# Reshaping a nanobody against an actinomycete SUKH-3 domain-containing protein

The starting design was this nanobody: QVQLQESGGGLVQAGGSLRLSCAASGNILSSYATGWYRQAPGKEREFVAAIYSDGSTIYADSVKGRFTISRDNAKNTVYLQMNSLKPEDTAVYYCASNSKIYWGQGTQVTVSS

Its target was a SUKH-3 domain-containing protein from Actinomycetes: MRGPWRMRFAEAGLIMHEAAERFLAEFGGLYVNVHGPGISVARTPFEFDPELLIGEEDRFTAWSEEIGRHIFPLGELDEGRHDLGIDEFSEIYLVDRWAATFGRMPQAMENLVLGVKPRRLTG

All structures and changes in binding came from computation, not measurement. Numbering is sequential along each chain, not by an antibody scheme.

The nanobody's A33, Y37 and Y52 gathered around target loop residue I15, while F47 and I58 lay against the helix carrying target M7. In CDR2, S53 hydrogen-bonded to target E21, and D54 sat near that glutamate while forming a salt bridge with target R2. CDR3 reached target G13, S64 and H70. Each design was built on the best so far, called the template.

## 1. G35W and A50W

G35W in CDR1 with A50W in CDR2 was predicted to impair binding severely. G35 had grazed target I15, and A50 had no stable contact. No reliable pose emerged, perhaps because there was no room for two indole rings.

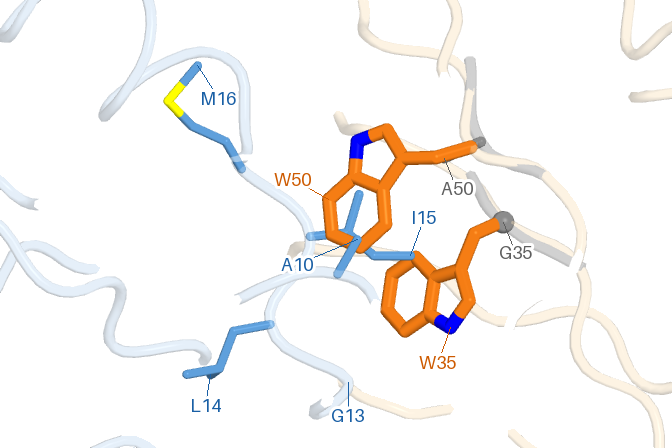
G35W and A50W laid onto the template's pose near target G13 and I15, with old side chains gray, new ones orange and target residues blue. In every panel, a dashed line is a polar contact in that particular model; some don't hold up in repeat predictions, and the text doesn't count them.

## 2. S53G and I101K

Computed binding went down with S53G and I101K. Glycine removed a hydroxyl that had bonded to target E21, and lysine replaced a hydrophobic group lying against target S64, G68 and R69. The pose was uncertain, and either change could have mattered.

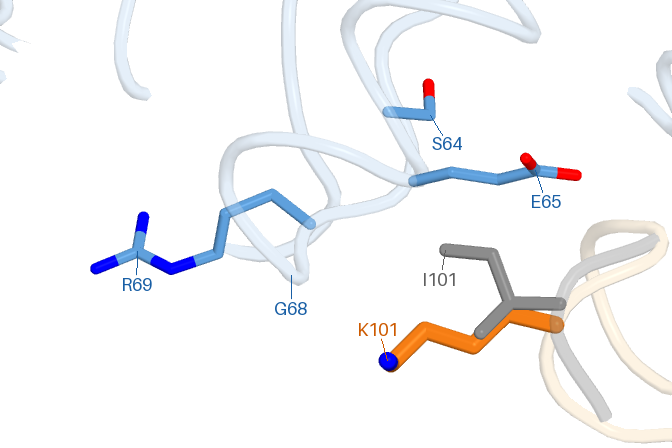
I101K beside target S64, E65, G68 and R69.

## 3. S30R and D54S

S30R with D54S was predicted to improve binding, and both were carried forward. S54 gave up the salt bridge to target R2 but hydrogen-bonded to target E21 through backbone and side chain. Trading repulsion for hydrogen bonds seemed the likelier cause, since R30 in CDR1 found no lasting partner.

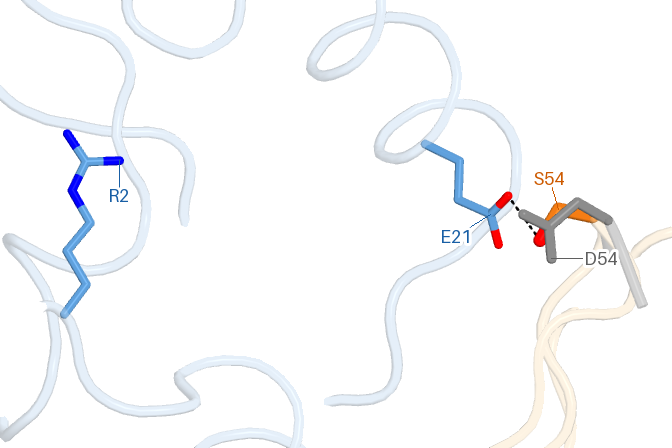
D54S with target R2 and E21.

## 4. Y32W and S99R

The calculation strongly disfavored Y32W with S99R. Y32 had rested against target H70 and hydrogen-bonded to target E88, while S99 had brushed target G13 and H70. The design could not be placed reliably, possibly because of added bulk or the lost tyrosine hydroxyl.

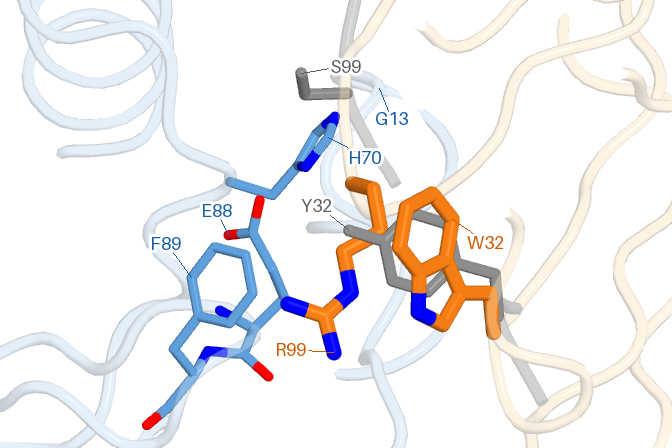
Y32W and S99R laid onto the template's pose near target G13, H70 and E88.

## 5. Y52I and I101D

With Y52I and I101D, the nanobody was predicted to bind far worse. It lost the ring covering target R6, I15 and M16, and gained a carboxylate where I101 had met target S64 and E65. Poorer packing and repulsion were both plausible, though no dependable pose showed either.

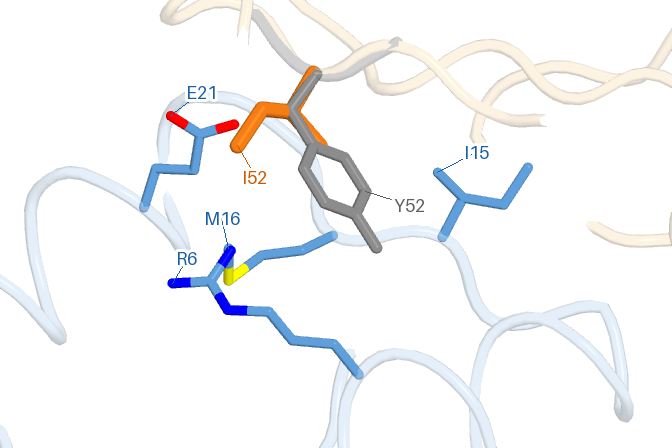
Y52I laid onto the template's pose near target R6, I15 and M16.

## 6. T34D and Y59R

T34D and Y59R left computed binding about level, and the template stayed. Before and after, position 34 only skimmed target I15 and position 59 target M7, which probably explains why charges were tolerated.

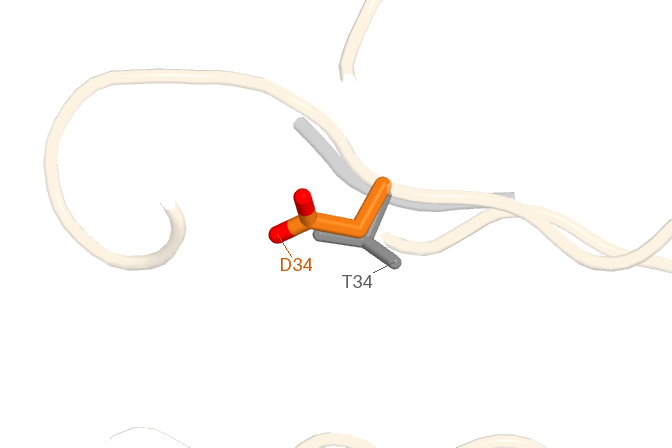
T34D, with no target residue close enough to draw.

## 7. Y52F and K100G

Y52F with K100G was favored by the calculation and became the template. F52 kept the packing against target R6, I15 and M16, so the hydroxyl looked dispensable. K100 had made only glancing contacts, whereas G100 formed a main-chain hydrogen bond with the backbone of target G13.

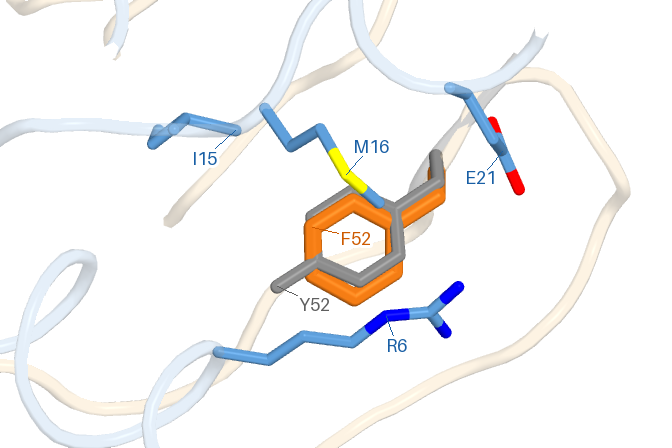
Y52F with target R6, I15, M16 and E21.

## 8. N98G and I101K

Computed binding fell sharply with N98G and I101K. N98 had bonded to the backbone of target I15 and leaned on target H70; glycine hardly reached either. K101 bonded to the backbone of target G68, but the nanobody shifted and lost its bond to target G13, suggesting that CDR3 helped set the pose.

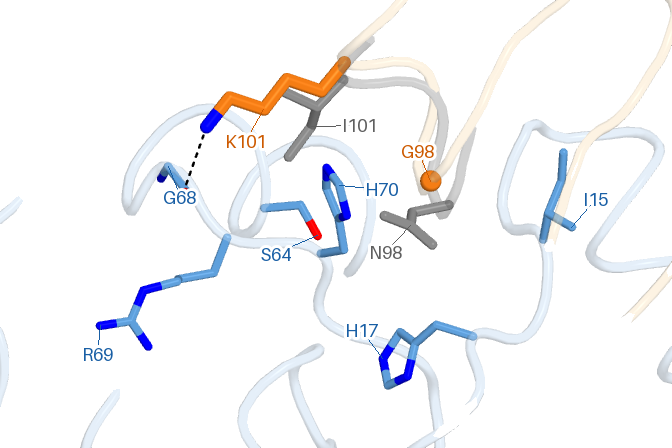
N98G and I101K with target I15, G68 and H70.

## 9. S56G and G100N

The design with S56G and G100N was predicted to bind better and took over as template. G56 dropped serine's faint contacts with target R6 and E21, and N100 kept the backbone bond to target G13. These contacts did not explain the gain.

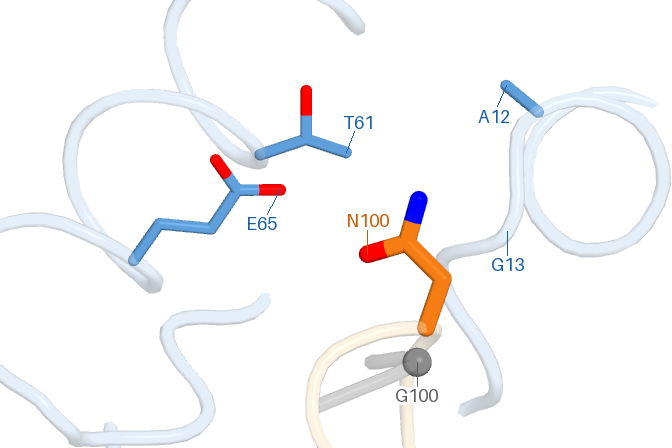
G100N near target A12, G13, T61 and E65.

## 10. T34A and S99I

T34A with S99I was heavily disfavored by the calculation. T34 had grazed target I15 and S99 had sat against target H70; the nanobody moved, and neither replacement held a contact. Position 34 had tolerated aspartate, which cast more suspicion on the branched isoleucine.

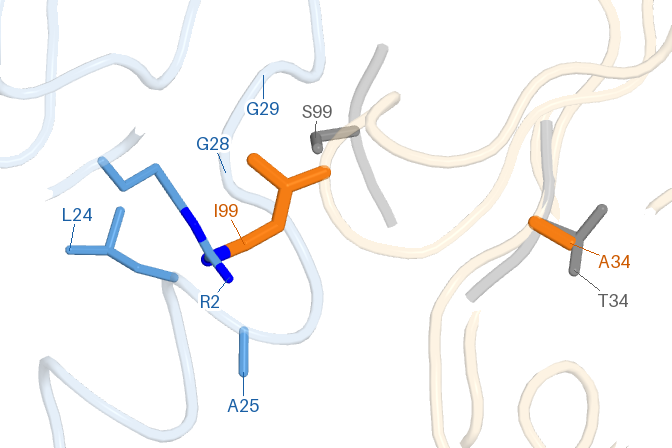
T34A and S99I, with the old binder laid onto the new pose, near target R2, L24 and G28.

## 11. S99I and I101R

Pairing S99I with I101R was predicted to impair binding greatly. Both original residues had touched target H70, and I101 also target S64. No trustworthy pose remained, so crowding within CDR3 was only a guess.

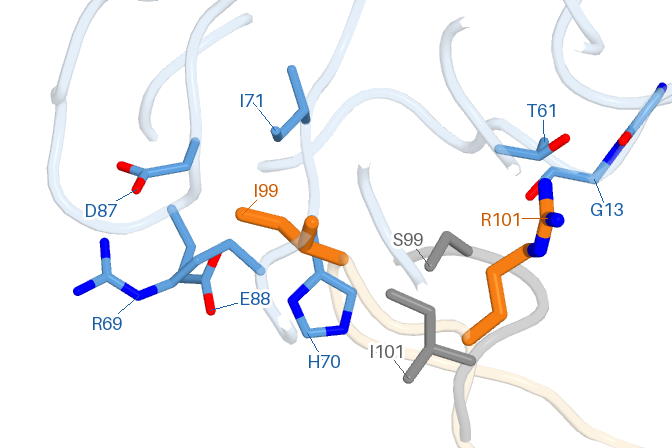
S99I and I101R laid onto the template's pose near target G13, R69 and H70.

## 12. S99I and N100G

S99I with N100G sent computed binding far down. I99 still lay against target H70, but G100 lacked the backbone bond to target G13. Glycine had made that bond in design 7, so the neighboring isoleucine may have distorted the loop.

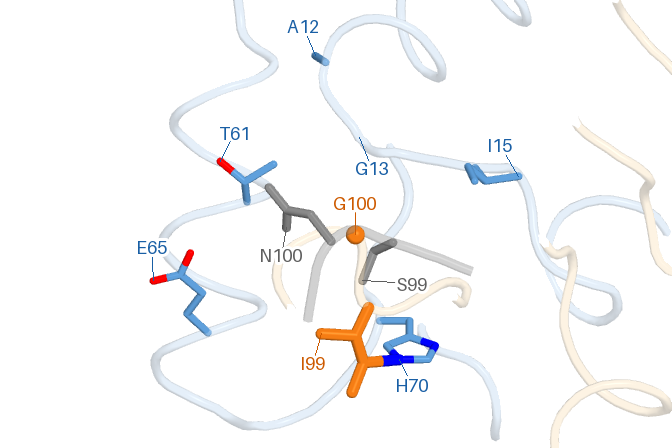
S99I and N100G with target G13, I15 and H70.

## 13. S31I and S99I

The nanobody carrying S31I and S99I was predicted to bind much worse. S31 in CDR1 had scarcely reached target E18, while S99 had adjoined target H70. The new contacts were unresolved, but S99I, though never tested alone, was again the common suspect.

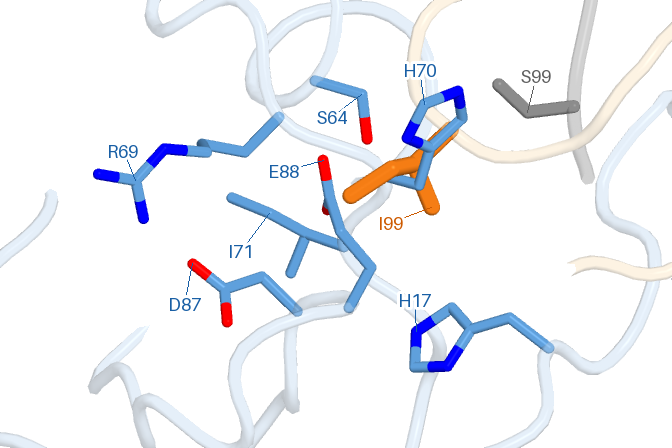
S99I laid onto the template's pose near target S64, H70 and I71.

## 14. G35F and I58L

Computed binding dropped steeply with G35F and I58L, leaving no convincing pose. As in design 1, a ring replaced the glycine beside target I15, suggesting limited space. Leucine may also have fitted target M7 less well than isoleucine had.

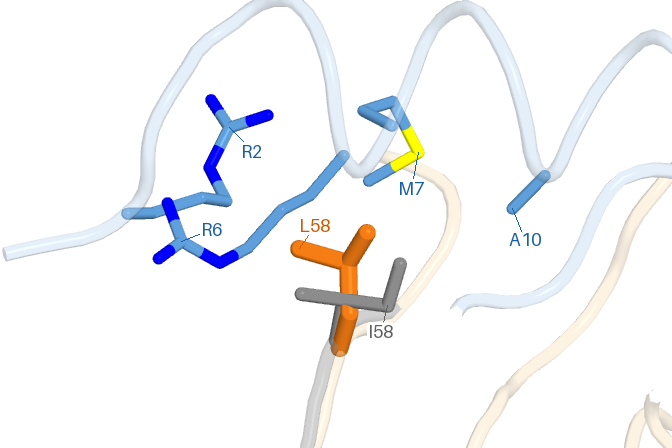
I58L laid onto the template's pose near target R6, M7 and A10.

## 15. T34I and F52Q

The calculation strongly disfavored T34I with F52Q. Position 34 lost its light contact with target I15. Q52 lay against target E21 instead of covering target R6, I15 and M16, and the nanobody's S54 lost its backbone bond to that glutamate. A flexible amide was probably a poor replacement for the ring.

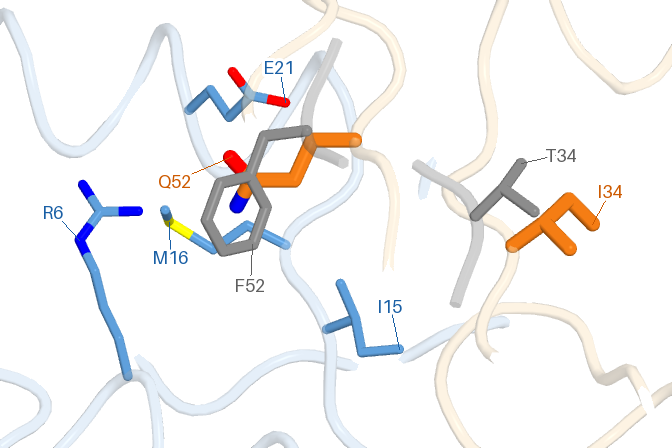
F52Q and T34I with target R6, I15, M16 and E21.

## 16. S54N and Y102R

S54N with Y102R was predicted to impair binding. N54 touched target E21 without serine's hydrogen bonds, suggesting that polarity alone was insufficient. R102 in CDR3 just reached target E65, where tyrosine had made no consistent contact.

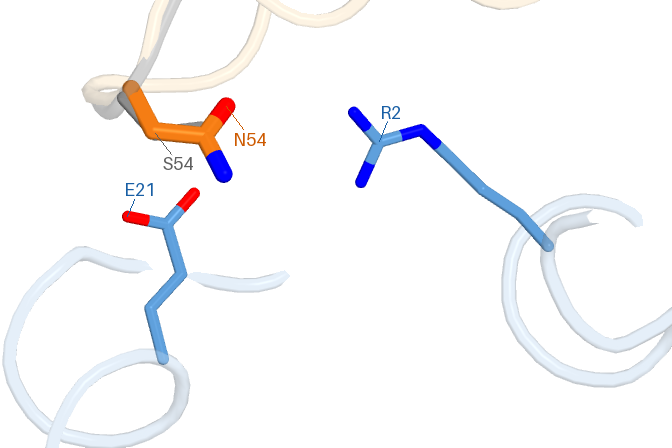
S54N with target R2 and E21.

## 17. A33T and I58Y

With A33T and I58Y, computed binding went down substantially. A33 had lightly touched target I15, M16 and H17, and I58 had rested on target M7. The larger residues may have crowded the interface, but the pose was too uncertain to tell.

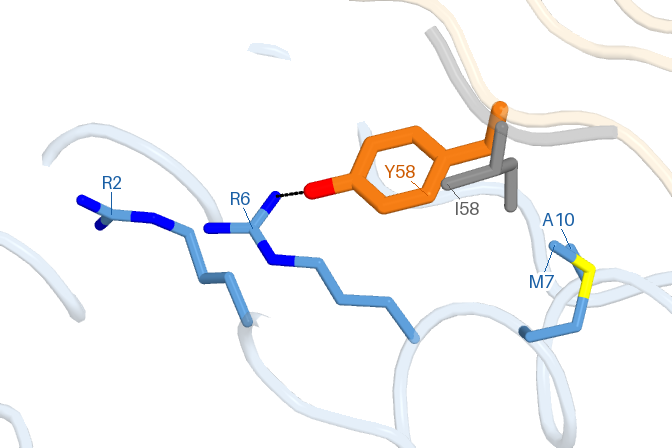
I58Y laid onto the template's pose near target R6, M7 and A10.

## 18. F52Y and N100K

Restoring two starting residues, through F52Y and N100K, gave a design predicted to bind far worse. Y52 kept target I15 and M16 but lost target R6, and K100 lacked the backbone bond to target G13. This echoed design 7, again without separating the two positions.

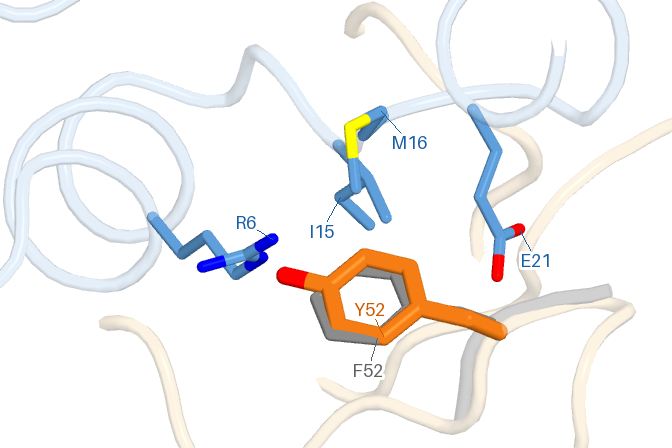
F52Y with target R6, I15, M16 and E21.

## 19. S99N and I101L

S99N with I101L made little difference to predicted binding and was not kept. N99 retained target H70, reached target L14, and hydrogen-bonded to target S64 and the backbone of target I71. L101 preserved isoleucine's contacts and added target E65. The extra contacts brought no clear computed gain.

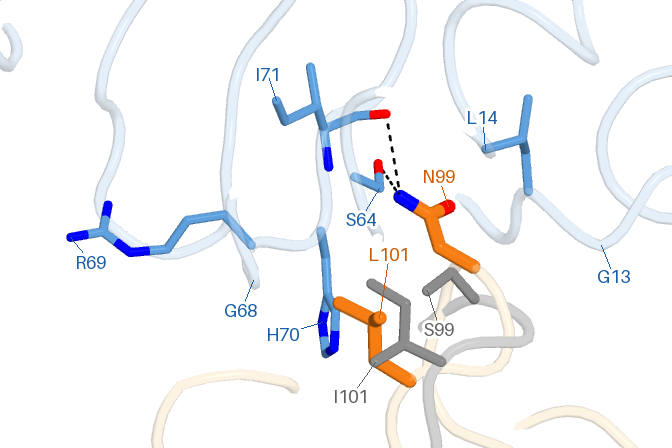
S99N and I101L with target L14, S64, H70 and I71.

## The final design and what the target wants

Design 9 was the best overall: QVQLQESGGGLVQAGGSLRLSCAASGNILRSYATGWYRQAPGKEREFVAAIFSSGGTIYADSVKGRFTISRDNAKNTVYLQMNSLKPEDTAVYYCASNSNIYWGQGTQVTVSS

It carried S30R, Y52F, D54S, S56G and K100N, had a confidently modelled interface, and was predicted to bind far better than the start.

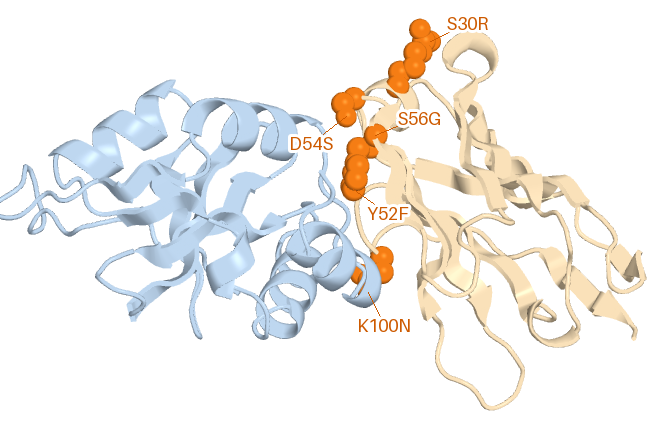
The final complex, with the target pale blue, the nanobody pale orange and side chains that differ from the start as orange spheres.

The predictions favored an aromatic core: the nanobody's F52 over target R6, I15 and M16, framework Y37 against target G13 and I15 and bonded to the backbone of target A10, and F47 with I58 on target M7. Around it, they favored a small, neutral hydrogen-bond donor at 54 facing target E21. In CDR3 they favored N98 against target H17 and H70, serine or asparagine at 99, asparagine or glycine at 100 with its backbone bonded to target G13, and isoleucine or leucine at 101 against target S64 and H70.

They disfavored designs with rings at nanobody position 35, a non-aromatic residue at 52, leucine or tyrosine at 58, isoleucine or arginine at 99, or a charge at 101. Because substitutions always came in pairs, and Y37 and F47 were never varied, these preferences remain inferences.